Biochemist: The target is the outer membrane usher protein PapC from Providencia: MSTYVSHSADAGQVQVTGSLSDSMTSLSMTMSGSVTATQHGISAHRLTYRDQSRLVVDVPNAQGVMIENGHATTNSRGLATISNVPTYYNMEYKVDVNNLPDTVNIDDNVLASTLTDGAIGYAKMDADIGKSLITRIKLANGQYPPLGSVVKNNVTGKVSGIIAESGIVYLTGLNMGDQLSVNWGDAQACTFLADSLLAKSSDSIACRH

The starting design is a 68-residue minibinder: EVLTAIIRRDPDNPGLYRIEFYNPRRKTTIEEIGVLYTRAEAEAEIEKARRNLGGQYQRILTVVVEAA

The predicted pose of the binder on its target:
């Protein structure tokens, strides 16, 4: 008597076969799948033949993130490879933001894919990595920056937040050693260091010239 | 919809190019990696894409980027 069990996962397929008789018992296990190695890293995924297209999705610093409709989950390097992507066709894949680490923020979690036959596509999610917090930014004169002033992280070059009423701002992507600038118009108006906010919870921070 | 195909010069291989597809509605760029093309080969691939895209896109705009 023989029994066959097959399970398909995001990283591949596992098959277990067992045989039982009065004089012999055998058990075998096979695993199948594909590995894609690129300059961006290595990921295991469902079996892909050489002439089929695949899409490597990079979610920076985010392991275990599912790609809806792609049957792929990010590995320890933040890479997930969607196998057997339709060619010459716009497919939309949704990154499941519910599994993102607290330090990863993604504004638009939908990827639109168009690939040629046999291509390996690469898409990096636009992620803002670092601590998030709410604070109030005060100018040297005790007033607040204008509504809509942009806070930029001078180390990463990314927008960390936008000033709301009374200097209130939700800042994202904060790391120790980062310098931030509050800007309105074409010129940097003032700066502050993320270290002060990260070292202790603060209701406000002074922005200096 | 309009799809933008980008033929981008490869910084490490003079005379060779990469192909990227940009969807302006989703602001998504997909880079095709592992293959480098001559300029003529890249344009041929995009023309093949024009012939094979269904009714999802009205046309493909081509942009060539020579700067590293």
């Amino acid at each position: 008597m023989s029994t066959y069990v097959s399970h398909s996962a995001d990283a591949g397929q596992v098959q277990v076969t067992g045989s039982l008789s009065d004089s012999m018992t055998s058990l075998s296990m096979t695993m199948s799948g594909s590995v894609t190695a690129t300059q961006h890293g290595i990921s295991a995924h469902r079996l892909t033949y050489r002439d089929q297209s695949r899409l490597v999705v990079d979610v920076p610093n985010a392991q275990g993130v599912m790609i809806e409709n792609g049957h792929a989950t990010t590995n320890s390097r933040g890479l997930a490879t969607i196998s057997n992507v339709p060619t010459y066709y716009n497919m939309e894949y949704k990154v499941d933001v519910n599994n993102l680490p607290d330090t990863v923020n993604i504004d638009d979690n939908v990827l639109a894919s168009t690939l040629t036959d046999g291509a390996i596509g690469y898409a990096k999610m636009d992620a803002d990595i670092g601590k998030s917090l709410i604070t109030r930014i005060k100018l040297a004169n005790g007033q607040y920056p204008p509504l809509g002033s942009v806070v930029k992280n001078n180390v990463t070059g990314k927008v960390s937040g936008i000033i709301a009423e009374s200097g209130i701002v939700y800042l994202t992507g904060l790391n120790m050693g980062d310098q931030l600038s509050v800007n309105w118009g074409d010129a940097q108006a003032c700066t502050f260091l993320a270290d002060s906010l990260l070292a202790k919870s603060s209701d406000s921070i002074a922005c200096r010239h | 919809e309009v799809l933008t195909a980008i033929i981008r010069r490869d910084p490490d291989n003079p005379g060779l190019y990469r192909i990227e597809f940009y969807n302006p509605r989703r602001k998504t760029t997909i880079e095709e990696i592992g293959v480098l093309y001559t300029r003529a080969e890249a344009e041929a691939e995009i023309e093949k894409a024009r012939r094979n895209l269904g009714g999802q896109y009205q046309r493909i705009l081509t942009v060539v980027v020579e700067a590293a």

Where do they meet?

Structural biologist: The binder's third strand and the following loop pair with the target backbone at I120 and Y122. Its helix lies against the target loop spanning Y88 to N90. All structures and outcomes here come from comparing computed predictions, not from measurements.

Biochemist: If E32→D + K48→R were made in the binder, would binding suffer?

Structural biologist: Yes, predicted binding suffers. In the third strand, binder E32 hydrogen-bonds to target T116 and rests against L115 and A119, while helical K48 touches target Y88. Both charges survive, but aspartate may be too short to reach T116. The mutant cannot be placed reliably, and either replacement could be responsible. The starting design remains the incumbent.

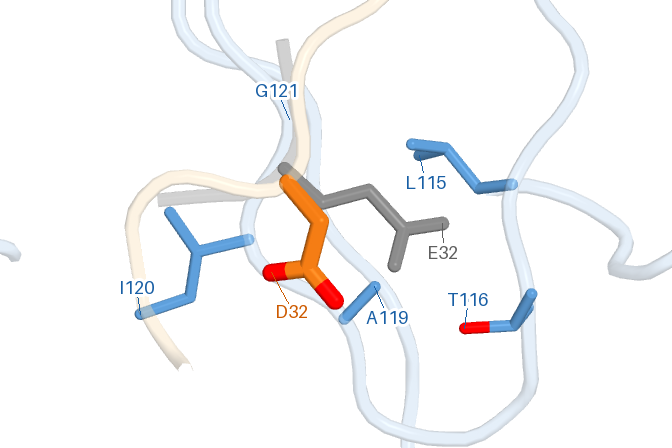
E32→D overlaid on the earlier pose near target L115, T116 and A119, with the old side chain gray, the new orange and target residues blue. These views use one predicted model apiece and draw its polar contacts as dashes; the text counts only contacts that most of the models share.

Biochemist: How does R25→H + R26→H look for binding?

Structural biologist: Promising: modelled binding improves. Both loop arginines give up salt bridges to target E92. Binder H25 finds no lasting partner, but H26 hydrogen-bonds to target D108 while staying against V110 and A112. Elsewhere, binder T4, I6 and Y22 gain packing against target I134, Y170 and L133, respectively. Shorter, mostly neutral side chains may let the binder settle differently. This mutant becomes the incumbent.

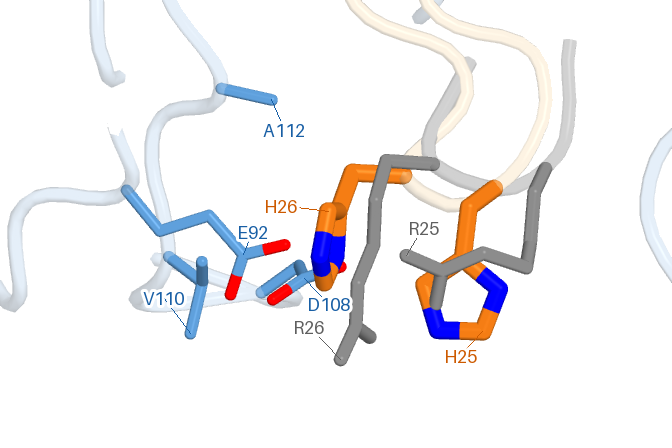
R25→H + R26→H near target E92, D108, V110 and A112, with the old binder overlaid on the new pose.

Biochemist: Will E31→L + E32→K let the binder engage the target more strongly?

Structural biologist: No, far less strongly in the prediction. Binder E31 pairs with target Y122 through its backbone, which leucine could also do. Lysine at 32, however, reverses the charge and cannot accept hydrogen bonds from target T116. That is a plausible cause, though no dependable bound structure emerges to check it against.

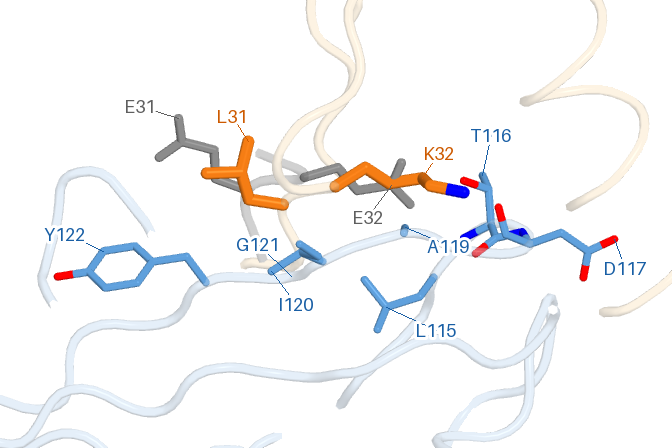
E31→L + E32→K overlaid on the earlier pose, near target T116, A119 and Y122.

Biochemist: Would binding suffer with E31→L + E32→N?

Structural biologist: Yes, it is expected to suffer badly. Binder L31 keeps the backbone bond and adds packing against target Y122. N32 still hydrogen-bonds to target T116, but loses the bond to its backbone and the packing against L115 and T116. Glutamate's reach and charge probably matter, although L31 could share the blame. The incumbent stays.

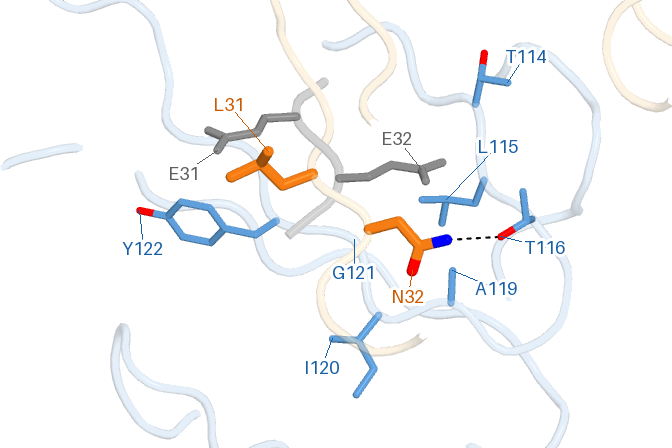
E31→L + E32→N beside target L115, T116, A119 and Y122.

Biochemist: What is the outlook for E45→Y + V64→I?

Structural biologist: Poor; computed binding deteriorates sharply. From the helix, binder E45 hydrogen-bonds to target Y88 and touches T116, whereas V64 in the fourth strand has no stable target contact. A bulky ring may not fit where the glutamate sits, but the mutant's placement is too uncertain to tell.

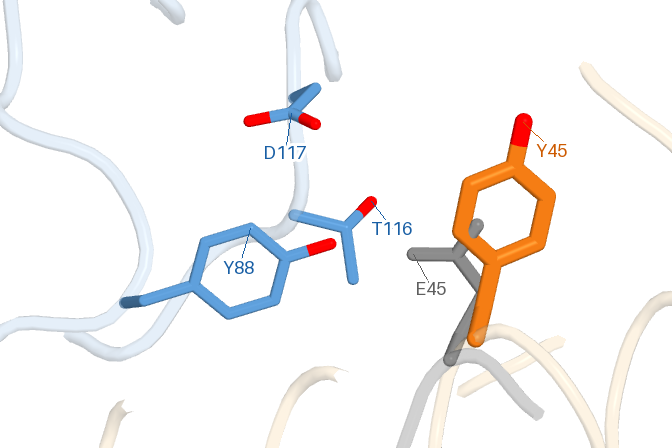
E45→Y beside target Y88, T116 and D117.

Biochemist: Will V35→I + Y57→G make the binder hold on more strongly?

Structural biologist: Yes, more strongly, by prediction. Binder V35, in a loop, has no persistent contact, while the larger isoleucine reaches target A119. Glycine at loop position 57 gives up tyrosine's hydrogen bond and packing with target N90, and binder L53 shifts its contact from target Y88 to N90. Either added nonpolar contact or a freer loop might help. Both replacements carry forward.

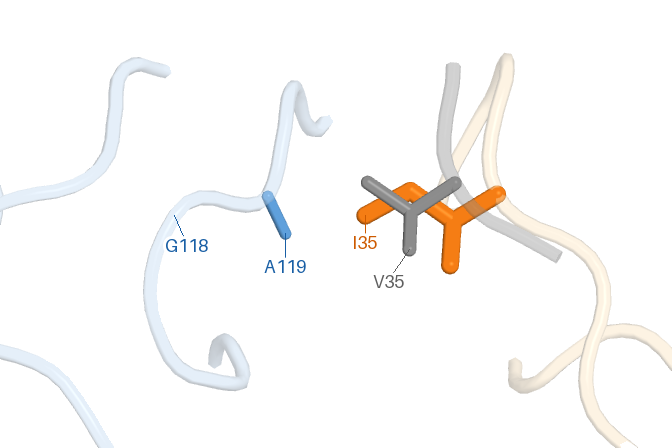
V35→I beside target G118 and A119.

Biochemist: If Y22→M + T29→Y were made, would binding suffer?

Structural biologist: No, it is predicted to hold steady. Binder Y22, in the second strand, hydrogen-bonds to the backbone of target S132 and lies against L133, I134 and Y170; methionine keeps none of this. In the third strand, T29's hydrogen bond to target Y170 gives way to tyrosine grazing Y122 through K124. New contacts with target A112 and S113 may compensate. The incumbent is unchanged.

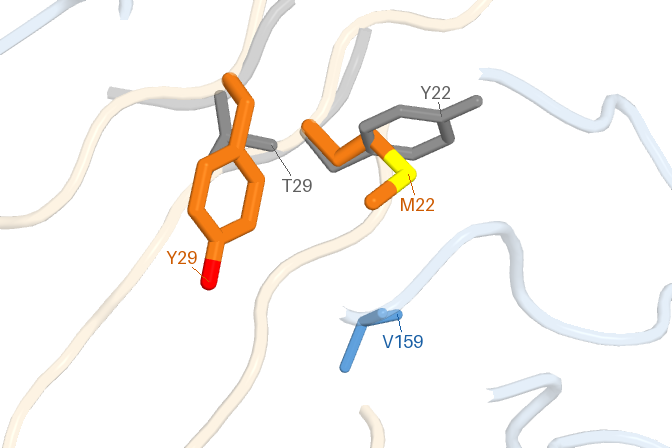
Y22→M + T29→Y with target V159, the old binder overlaid on the new pose.

Biochemist: How does Y37→F + K48→P look?

Structural biologist: Poor; modelled binding falls steeply. Phenylalanine lacks the hydroxyl of binder loop residue Y37, and the hydrogen bond to target T116 disappears. P48 still touches target Y88, but proline lacks the backbone NH a helix relies on and may distort it. Either could account for the drop.

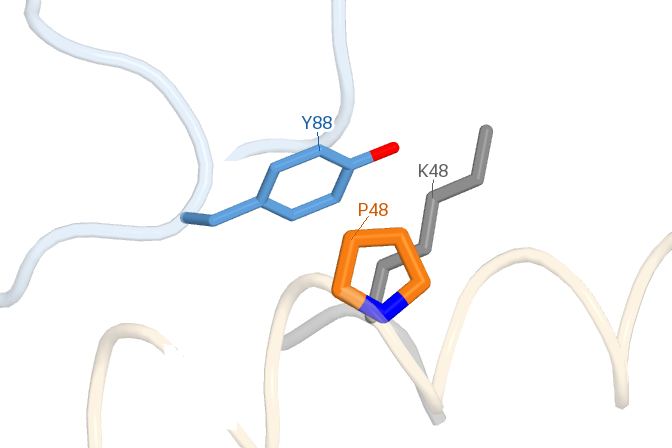
K48→P beside target Y88.

Biochemist: Will R8→V + E66→Q let the binder engage more strongly?

Structural biologist: No, about as strongly, the prediction says. Binder R8, in the first strand, only brushes target Y170, and valine loses that touch. Loop position 66 makes no consistent contact with either side chain. Both seem peripheral, and neither replacement is kept.

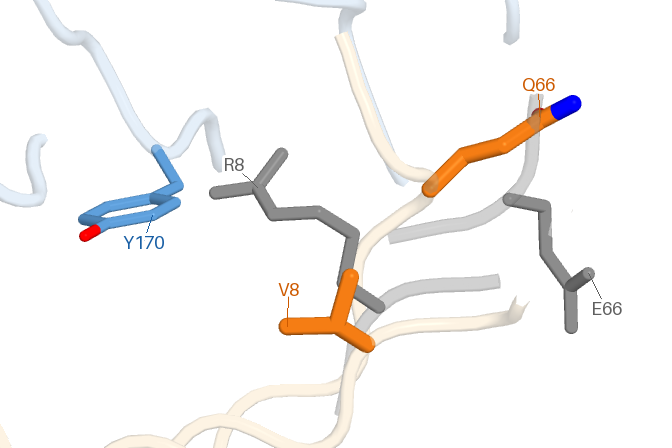
R8→V + E66→Q with target Y170.

Biochemist: Would I33→V + N52→V hurt binding?

Structural biologist: Yes, computed binding suffers. Binder I33, just past the third strand, nestles against target T38, I120 and Y122. Valine keeps the backbone bond to I120 but packs only against T38. In the helix, V52 retains asparagine's contact with target Y88 and adds Y89. Reduced hydrophobic coverage at 33 is a likely cause, though it isn't isolated.

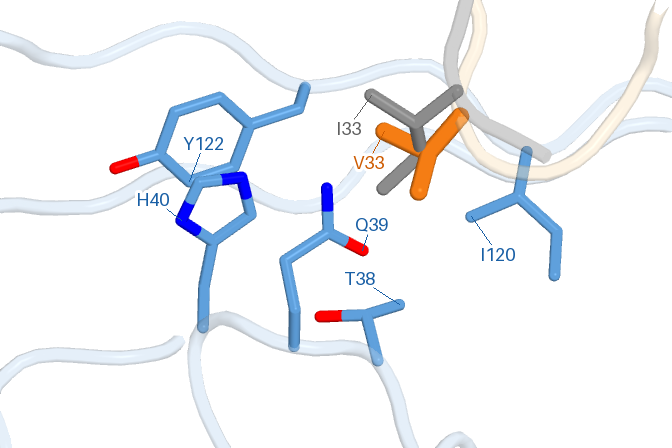
I33→V beside target T38, I120 and Y122.

Biochemist: How does T28→I + G34→N look for binding?

Structural biologist: Promising: binding is expected to improve. In the third strand, binder T28 merely skims target V110 and A112, whereas nonpolar isoleucine settles against A112 and A123. Binder loop residue G34 has no regular partner, but asparagine hydrogen-bonds to the target backbone at G118 and I120 and rests against A119 and I120. Each plausibly suits its surroundings, so neither gets sole credit. This mutant becomes the incumbent.

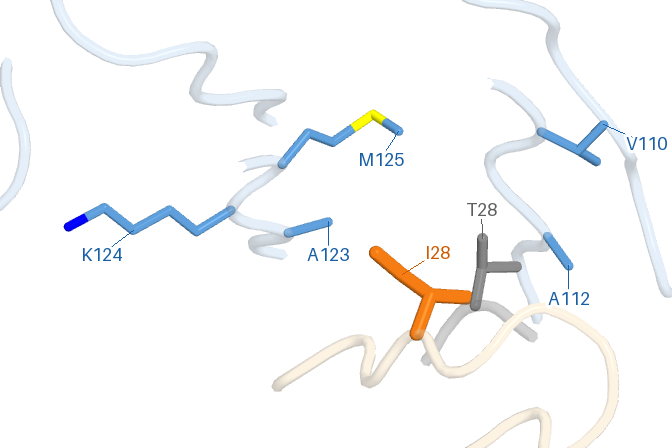
T28→I beside target V110, A112 and A123.

Biochemist: Will I30→V + I33→L give a stronger grip?

Structural biologist: No, a much weaker one is predicted. Binder I30, in the third strand, covers target L55, L115 and G121, while I33 covers target T38, I120 and Y122. Shrinking one hydrophobic side chain while reshaping the other may loosen this stretch, but there is no trustworthy bound arrangement to inspect.

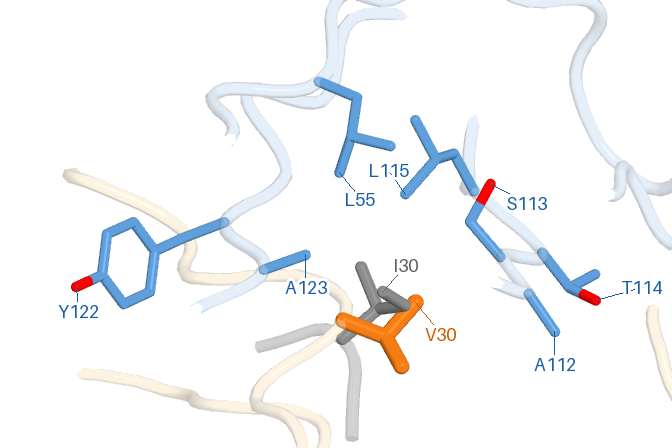
I30→V beside target L55, S113 and L115.

Biochemist: If Y37→P + N52→L were made, would binding suffer?

Structural biologist: Yes, modelled binding suffers heavily. Binder P37 loses tyrosine's hydrogen bond to target T116. L52 still leans on target Y88, but cannot hydrogen-bond to its backbone as the incumbent's asparagine does. Binder I28 and N34 also lose some contacts. The missing polar bonds, or a loop stiffened by proline, may be responsible.

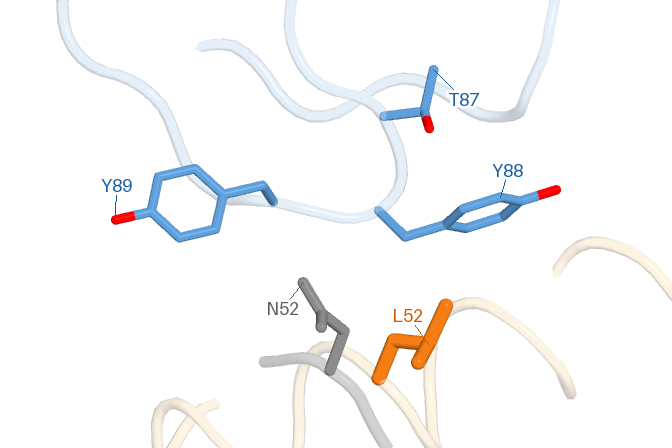
N52→L beside target T87, Y88 and Y89.

Biochemist: How does I30→V + Y37→R look?

Structural biologist: Unremarkable, with predicted binding about the same. Binder V30 keeps isoleucine's partners and adds target S113. R37 preserves the hydrogen bond to target T116, suggesting that a long polar side chain can stand in for tyrosine. The incumbent stays.

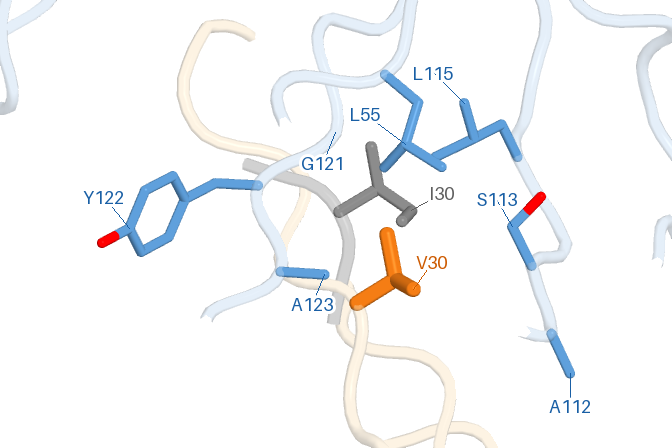
I30→V beside target L55, S113, L115 and G121.

Biochemist: Will I33→L + Q56→R let the binder engage the target more strongly?

Structural biologist: No, about as strongly, as computed. Binder L33 stays against target T38 and Y122 and keeps the backbone bond to I120, though not the packing there. In the helix, R56 gives up glutamine's contacts with target Y89 and N90, which seem dispensable. Since V30 and L33 are each tolerated in separate mutants, their earlier failure may come from combining them. Neither replacement is kept.

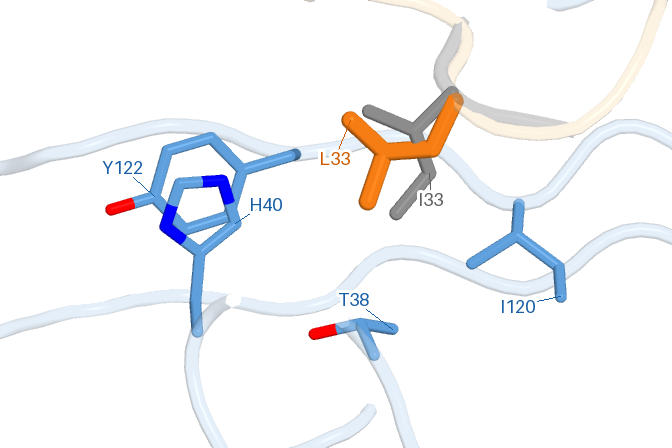
I33→L near target T38, I120 and Y122, with the old binder overlaid on the new pose.

Biochemist: Which design comes out best overall?

Structural biologist: The one carrying R25→H + R26→H + T28→I + G34→N + V35→I + Y57→G. It is predicted to bind far better than the starting design, with a confidently modelled interface. Its sequence is: EVLTAIIRRDPDNPGLYRIEFYNPHHKITIEEINILYTRAEAEAEIEKARRNLGGQGQRILTVVVEAA

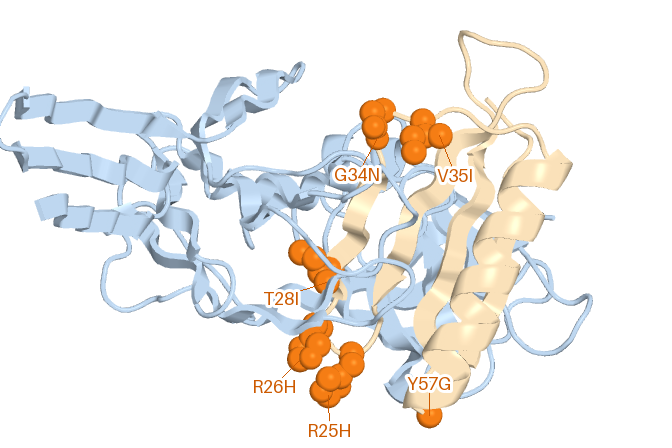
The whole final complex, with the target pale blue, the binder pale orange and side chains that differ from the start as orange spheres.

Biochemist: So what does this target want from a binder?

Structural biologist: The predictions favor backbone pairing from binder positions 31 and 33 to target Y122 and I120, supported by nonpolar side chains at binder 28, 30, 33 and 35, all isoleucine in the best design. Around target T116, they favor glutamate at binder 32 and a hydrogen-bonding side chain, tyrosine or arginine, at 37. Asparagine at binder 34 bonds to the neighbouring target backbone, binder E45 and N52 hold target Y88, and binder H26 reaches target D108.

They argue against shortening the side chain or reversing the charge at binder 32, altering 30 and 33 together, a bulky ring at 45, nonpolar residues at 37 or 52, and proline in the helix. Because the replacements come in pairs, each preference at a single position remains an inference.